Antibody edits against a DUF1330 domain-containing protein

The target is a DUF1330 domain-containing protein from Sphingomonadaceae, with this sequence: MAAYLVGAIDVHDAAGYARYRAAAMPLIAALGDVELVSGDDNPLLFEGEAPANHLFILKFPSLDRARAFMESEDYGRCIPIRHASAHTRYIMAMRGPDEP

The starting antibody Fv, numbered sequentially along each chain, is: VH: EVQLVESGPALVKPTQTLTLTCSFSGFSLNDSFVADSWIRQPPGKALEWLALILDDGNNSYITYSSSLKTRLTISKDTSKSQVVLTMTNMDPVDTATYYCARNKAGLFLFFVELNLWGRGTLVTVSS VL: QPVLTQPPSASGTPGQRVTISCSGSSSNIGLFFVSWYQQVPGTAPKLLIYGNNKRPSGVPDRFSGSKSATSASLAISGLQSEDEADYYCAAKDFGGGNEVVFGGGTKLTVL

Co-folded model of the target and the binder:
């Protein structure tokens, strides 16, 4: 089973966003089974409004695991740091084909 | 064409403080999303990362090797195009070639991409 | 012990294919991308592979990289005498902090 956490973010403070990453990524690493599938800071836009300057896809072992992380108290403490350094267009979880 | 040049003393005595300067030339001021690192390599041994700074003149982010962080200070002066490393209480085991390198900041530090390196400067720590 | 483990040496003859492994953990290679550096003796390291498998401009396509789980591999096909060098993998590590870690290095000898 897999779920994919997909983020599109407009970073306006690179140093502040690095601090957000320093707070959030150890929490993700501690899960032990999350993988960065891809990331792009200069994506090709084929349709729609201007592209975000920071895109990522993280693979979680299930939707429930992605939700538990995103709703966790520890991650919740990272959210203000992200908001101070970036405009979050979305962070959403996308089910893999084998998720119920 | 971008170049990095390390400068500093070739010889330091034990307990002294080492100060190394990395000077940048020929690079665009539009590189606000780059990070600069110091890496060392003792003779015949592996590369060891020491410190990283991302600084655009307004805000900065700094991280150090956890084993050495109490001895290290990194700073960047964008007006002088310089990055400076200070390492306190030098010991003969700190004898190494010291490199500065630039990390392309695409993906905001998701991975290591040290695409530009200085030639290195040998620092010998000896009585 | 380095956080990323590489064999200390590798060898091959001209024209052969050689692989160099890099073993990490879920807090570095398992989570993030790997890069590889070539260092010819007496010179600074040079970026060879980034993003697990991408080559910068000027790096021949006989160099390739891959990642599976918590391990990465550098492959050199069509081995040439000028490939004799030290090779290092590198990754971000969040296991104890927010650090860049290098492997211990692999000395490639071309016989």

All structures and effects on binding described here come from computation, with nothing measured.

The first design combines light Phe32Met, Phe94Leu and Asn98Leu, and is predicted to impair binding. In CDR-L1, Phe32 rests against target Met25, which methionine only grazes. In CDR-L3, Leu94 keeps Met25 but trades target Pro26 for Ala29, while Leu98 gains packing against target Arg21 and Ala22. Removing two aromatic rings around Met25 may cost more than that gain repays.

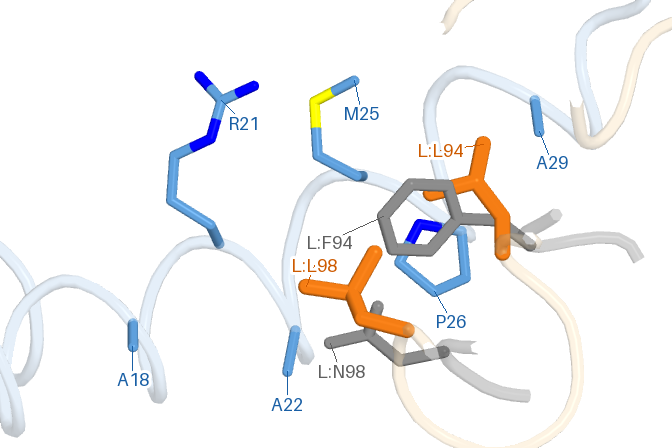
Light Phe94Leu and Asn98Leu near target Arg21, Ala22, Met25 and Pro26, with old side chains gray, new ones orange and target residues blue. These views use one predicted model apiece and draw its polar contacts as dashes; the discussion ignores those that don't recur across predictions.

With heavy Leu107Tyr and light Leu31Tyr, predicted binding is much weaker. Leu107, in CDR-H3, packs against target Gly39 and Asp40 and makes a backbone hydrogen bond to Asp41; tyrosine just brushes Asp41. Light Leu31 fits among target Met25, Ile28, Ala29, Val34 and Glu35, with a main-chain bond to Leu36. Tyr31 keeps only Met25 and Ile28, suggesting that a rigid, polar-tipped ring suits this largely hydrophobic hollow poorly.

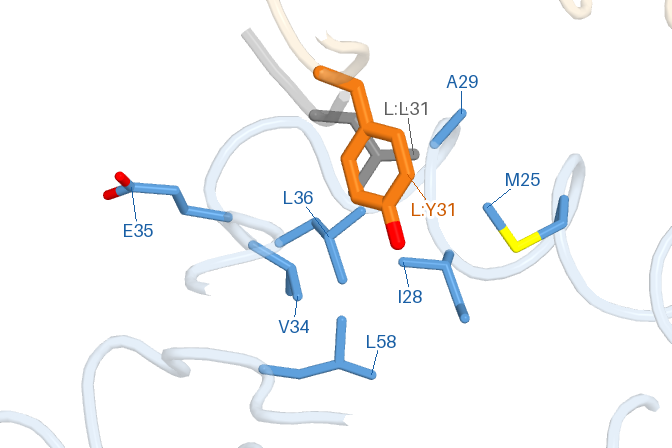
Light Leu31Tyr beside target Met25, Ile28, Ala29 and Val34.

Light Leu31Trp with Phe33Ile is predicted to be strongly deleterious. Tryptophan retains most of leucine's neighbours but loses target Glu35 and the backbone bond to target Leu36. Ile33 hardly reaches Leu36, where the phenylalanine packs. Both edits thus loosen the hold of CDR-L1 on the same target strand, a plausible source of the loss.

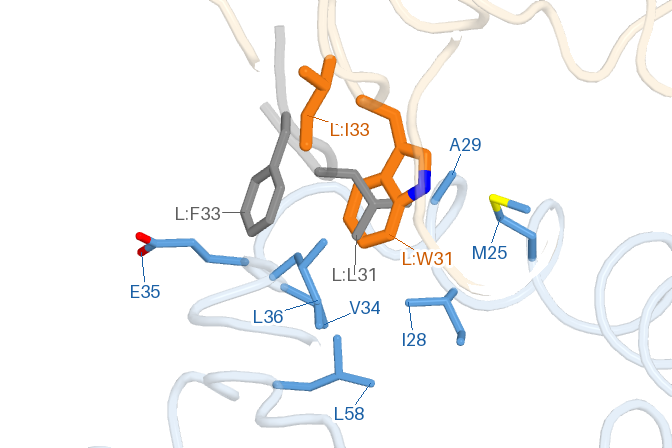
Light Leu31Trp and Phe33Ile around target Met25, Val34, Glu35 and Leu36.

Pairing heavy Phe110Tyr with light Phe94His gives weaker predicted binding. Tyr110, in CDR-H3, preserves the packing against target Arg21, Leu36 and His54, and adds Phe56 and a hydrogen bond to His54. The smaller, more polar His94 keeps target Met25 but gives up Pro26. That loss, or the cost of burying a hydroxyl at 110, could outweigh the new bond.

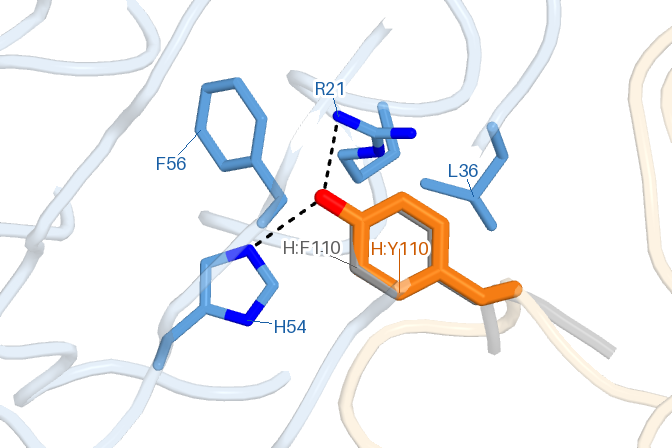
Heavy Phe110Tyr among target Arg21, Leu36, His54 and Phe56.

Light Ser26Asp with Ser27Gly is predicted to be neutral, and the parent sequence stays. Aspartate lies against target Gly32 as serine does, and position 27 skims target Ala29 either way. Light Asn98 picks up a bond to the backbone of target Ala22 without apparent benefit. This edge of CDR-L1 seems to tolerate small or polar residues.

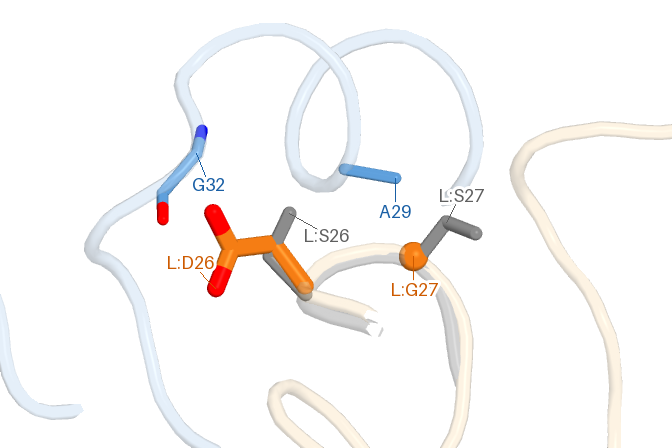
Light Ser26Asp and Ser27Gly next to target Ala29 and Gly32.

The design carrying heavy Phe108Arg and Phe110Val is also predicted to be neutral, and is not kept. Phe108 packs against target Val11, Tyr17 and His54, whereas arginine lies against Asp41 and bonds to the backbone of Asn53. Val110 is too short to do more than graze target Arg21, Met25 and Leu36. The new polar contact may offset the lost packing, or these two rings may contribute less than their size suggests.

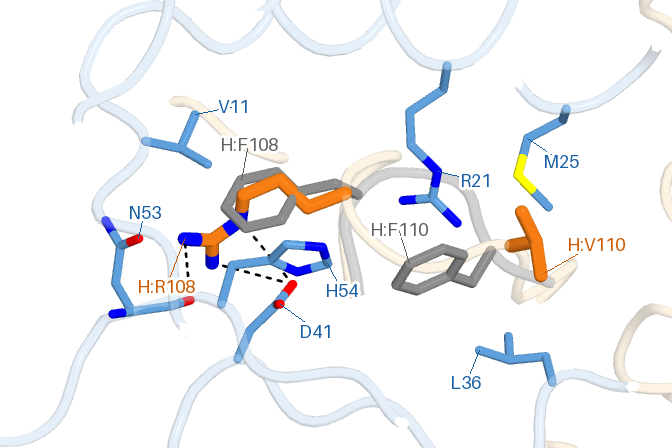
Heavy Phe108Arg and Phe110Val near target Leu36, Asp41, Asn53 and His54.

Heavy Phe108Pro together with light Phe94Tyr is predicted to improve binding, and becomes the parent sequence. Tyr94 keeps a ring on target Met25 and, although it loses Pro26, adds a hydrogen bond to Arg21. Pro108 makes no lasting contact, but neighbouring heavy Leu109 now packs against target Tyr17 and Arg21 and bonds to Arg21 through its backbone. Heavy Phe110 leaves Arg21 and lies along target Gly39 to Asp41. Light Phe32 loses Met25, and the main-chain bond to target Leu36 passes from light Leu31 to Gly30. Proline may help by reshaping CDR-H3, though its share cannot be separated from tyrosine's.

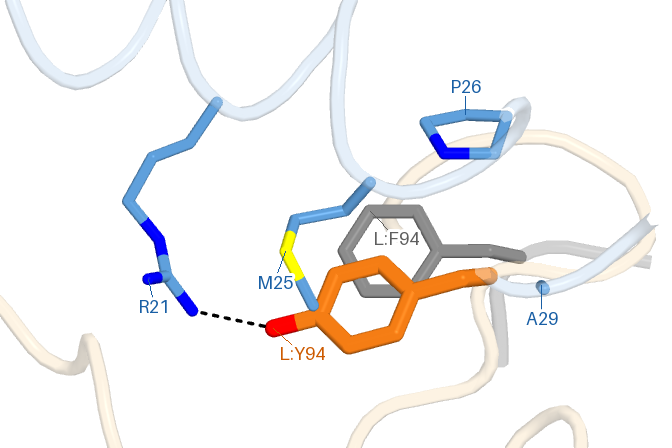
Light Phe94Tyr beside target Arg21, Met25 and Pro26.

Introducing heavy Tyr61Lys, Leu107Phe and Phe110Glu is predicted to impair binding severely. The complex cannot be modelled reliably, so only the old contacts offer clues. Tyr61, in CDR-H2, covers target Ala15, Ala18, Arg19 and Ala22 along a helix, while Leu107 is by now marginal. Lysine would put a positive charge near Arg19, and Glu110 a negative one near target Asp40 and Asp41, so repulsion is a reasonable suspicion.

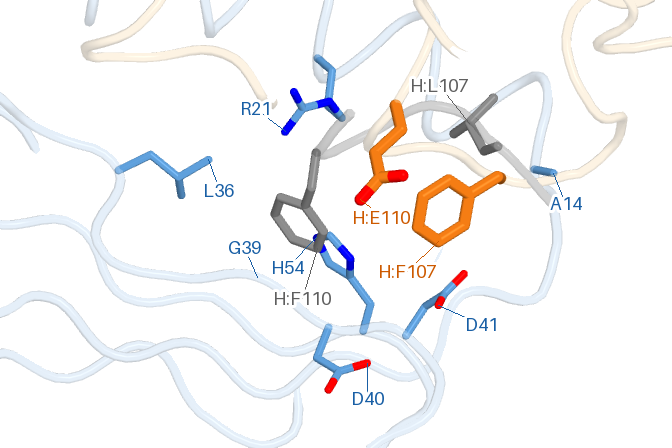
Heavy Phe110Glu and Leu107Phe with target Leu36, Asp40, Asp41 and His54.

Predicted binding is weaker with heavy Asn59Asp and Gly106Leu. Asn59, in CDR-H2, hydrogen-bonds to target Asp13. Aspartate gains a salt bridge to target Arg19 and packing against Ala15, but sets its charge close to that of Asp13, which may cancel the benefit. Neither residue at 106 holds a target contact, so any effect there is probably on the shape of CDR-H3.

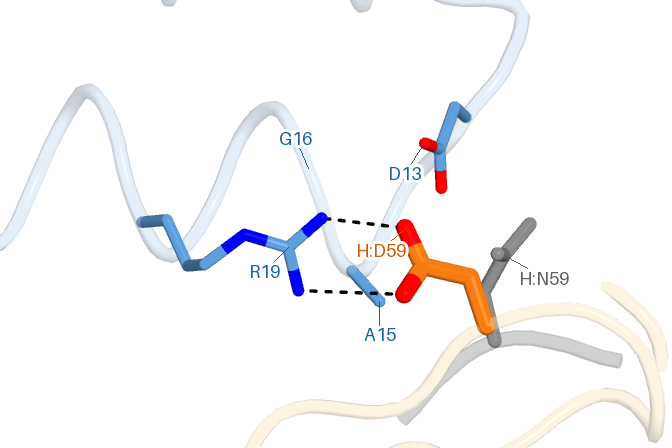
Heavy Asn59Asp near target Asp13, Ala15 and Arg19.

Heavy Tyr61Asn with light Gly30Tyr is predicted to be strongly deleterious, and the antibody shifts on the target. Asn61 touches only target Ala14, abandoning the helix face that tyrosine covers, and heavy Ser60 loses its backbone bond to target Arg19. Tyr30 packs against target Ala29 and bonds to the backbone of Val34, but the bond to Leu36 is gone and light Leu31 loses Ala29 and Val34. Either edit could drive the shift.

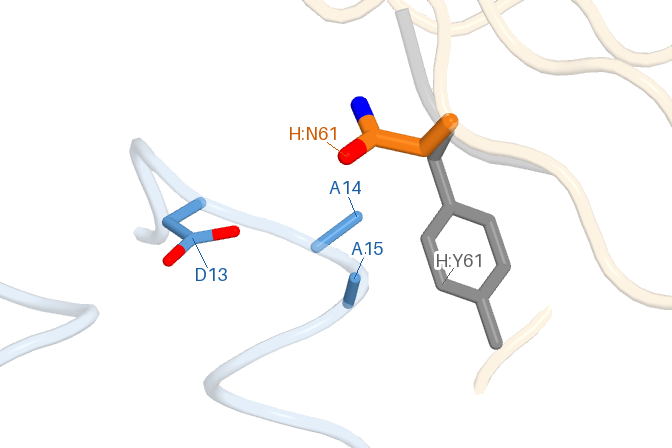
Heavy Tyr61Asn near target Asp13, Ala14 and Ala15, with the old binder laid onto the new pose.

Light Ser26Ile and Leu31Pro together make predicted binding much weaker. Isoleucine touches target Gly32 but cannot supply the hydrogen bond that serine now makes to its backbone. Pro31 makes a main-chain bond to target Leu36, yet of leucine's packing partners it keeps only Ala29. Proline probably leaves the hollow underfilled, and several CDR-H3 contacts rearrange as well.

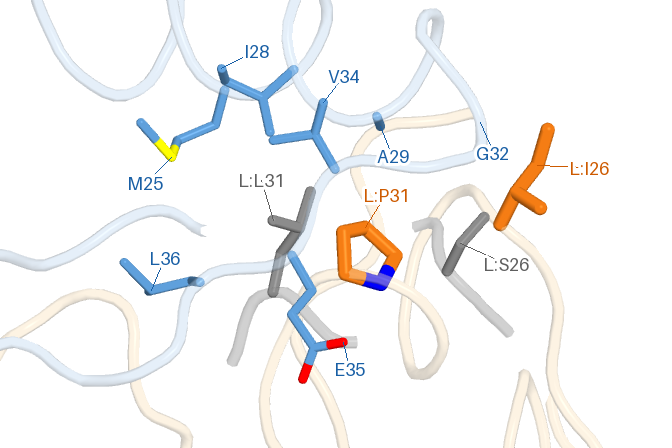
Light Leu31Pro and Ser26Ile with target Met25, Ala29, Gly32 and Leu36.

The combination of heavy Asn59Phe and light Tyr94Ile is predicted to impair binding greatly, and yields no trustworthy placement of the antibody. Asn59 bonds to target Asp13 and Tyr94 to target Arg21, and neither hydrophobic replacement can do so. Isoleucine also removes the ring from target Met25. Losing polar anchors on both chains is a plausible explanation.

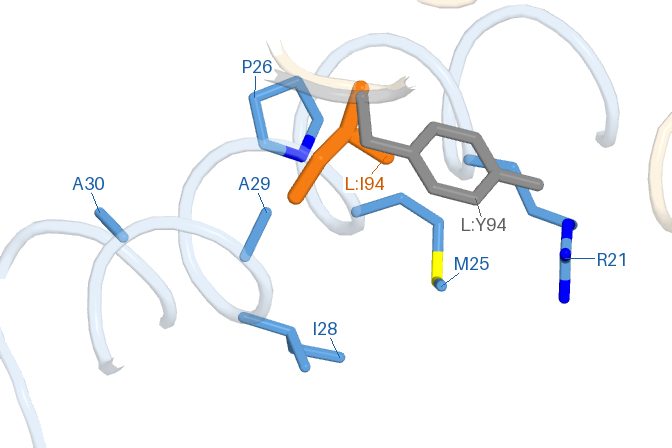
Light Tyr94Ile near target Arg21 and Met25, with the variant laid onto the earlier design's pose.

For heavy Tyr61Arg with light Leu31Phe and Gly97Asn, predicted binding is far weaker, again without a dependable model of the complex. Gly97 scarcely meets target Pro26, so the other edits are likelier causes. Arginine would replace the ring on the alanine-rich helix with a charge near target Arg19, while phenylalanine would have to fit leucine's place between target Met25 and Val34.

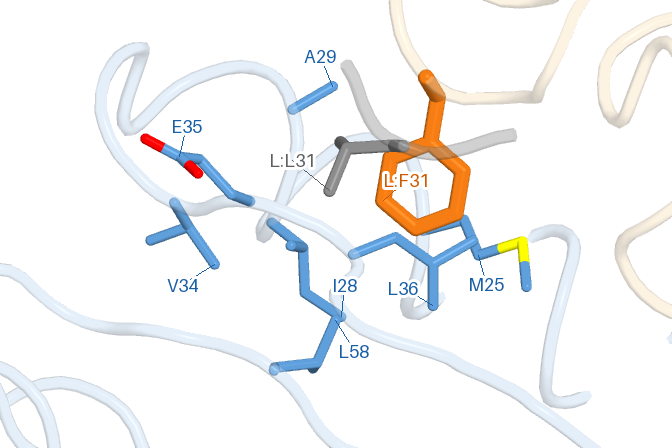
Light Leu31Phe among target Met25, Ile28, Val34 and Leu36.

Heavy Leu109Ser and Asn115Asp with light Phe32Ser are predicted to be beneficial, and all three enter the parent sequence. Ser109 gives up leucine's packing against target Tyr17 and His54 but retains its contact and backbone bond with Arg21. It adds hydrogen bonds to His54 and Asp41, the latter through both side chain and backbone. A small hydroxyl seems well matched to this polar cluster. Position 115 stays out of contact, and position 32 only brushes target Leu36 before and after, though light Phe33 gains target Gly39. Ser109 offers the clearest explanation, but is not tested alone.

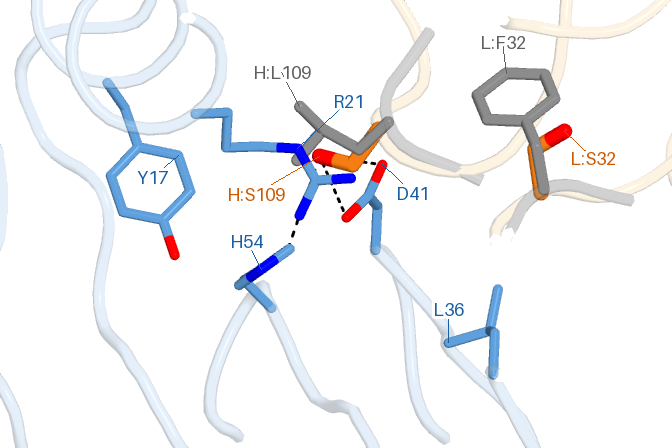
Heavy Leu109Ser and light Phe32Ser with target Arg21, Leu36, Asp41 and His54.

A design with heavy Tyr61Asp, light Leu31Phe and light Gly97Gln is predicted to be strongly deleterious. Asp61 keeps target Ala15 and Ala18 but loses Arg19 and Ala22, and Gln97 makes no lasting contact. Phe31 keeps all of leucine's partners and adds target Leu36 and Leu58. However, light Ser26 and Gly30 lose their bonds to the target backbone, and heavy Ser109 loses a bond to target Asp41. The larger ring may gain its contacts by displacing CDR-L1.

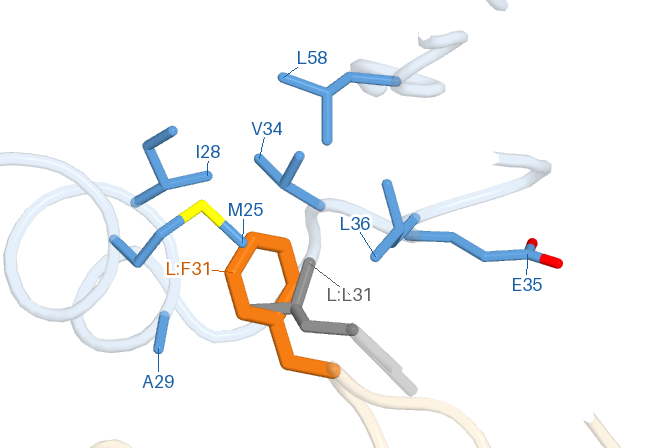
Light Leu31Phe beside target Met25, Val34, Leu36 and Leu58.

Heavy Asp56Arg with light Gly30Leu and Gly95Asn is predicted to be neutral, leaving the parent sequence unchanged. Arg56 removes a like-charge approach to target Asp13 but forms no steady contact, and position 95 stays off the target. Leu30 preserves the main-chain bond to target Leu36, so glycine is not required for it, and adds packing against Val34 and Glu35. These gains may be offset as heavy Phe110 loses target Asp40 and Asp41 and light Ser26 loses its bond to target Gly32.

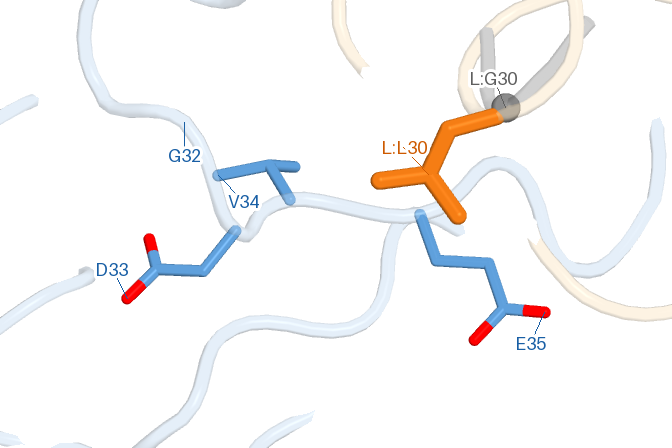
Light Gly30Leu next to target Val34 and Glu35.

The best design carries heavy Phe108Pro, Leu109Ser and Asn115Asp with light Phe32Ser and Phe94Tyr. Its predicted binding is much stronger than that of the starting antibody, and its interface is modelled with confidence. Its sequence is: VH: EVQLVESGPALVKPTQTLTLTCSFSGFSLNDSFVADSWIRQPPGKALEWLALILDDGNNSYITYSSSLKTRLTISKDTSKSQVVLTMTNMDPVDTATYYCARNKAGLPSFFVELDLWGRGTLVTVSS VL: QPVLTQPPSASGTPGQRVTISCSGSSSNIGLSFVSWYQQVPGTAPKLLIYGNNKRPSGVPDRFSGSKSATSASLAISGLQSEDEADYYCAAKDYGGGNEVVFGGGTKLTVL

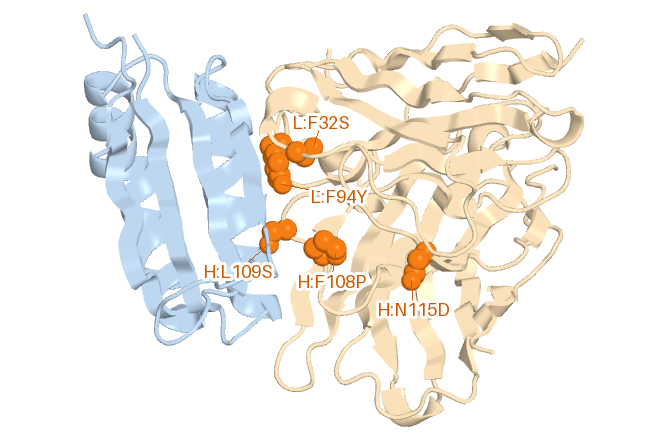
The whole final complex, with the target pale blue, the binder pale orange and side chains that differ from the start as orange spheres.

The predictions favor a binder that combines fitted hydrophobic packing with polar anchors. Light 31 is best left as leucine, among target Met25, Ile28, Ala29 and Val34, and heavy 61 as tyrosine, across the helix from target Ala15 to Ala22. Every design replacing either is predicted to bind much more weakly, though always with other edits present. Light Phe33 and heavy Phe110 cover the strand around target Leu36, with valine at 110 tolerated in one earlier pairing, and light 30 should keep its backbone bond to Leu36.

Around target Arg21, Asp41 and His54, the predictions favor hydroxyls: tyrosine at light 94, which also packs against Met25, and serine at heavy 109, following proline at 108. They argue against aromatics or proline at light 31, charged or small polar residues at heavy 61, aliphatic residues at light 94, and new acidic groups near target Asp13, Asp40 or Asp41. Extra contacts appear to be worth little when they come at the expense of existing hydrogen bonds.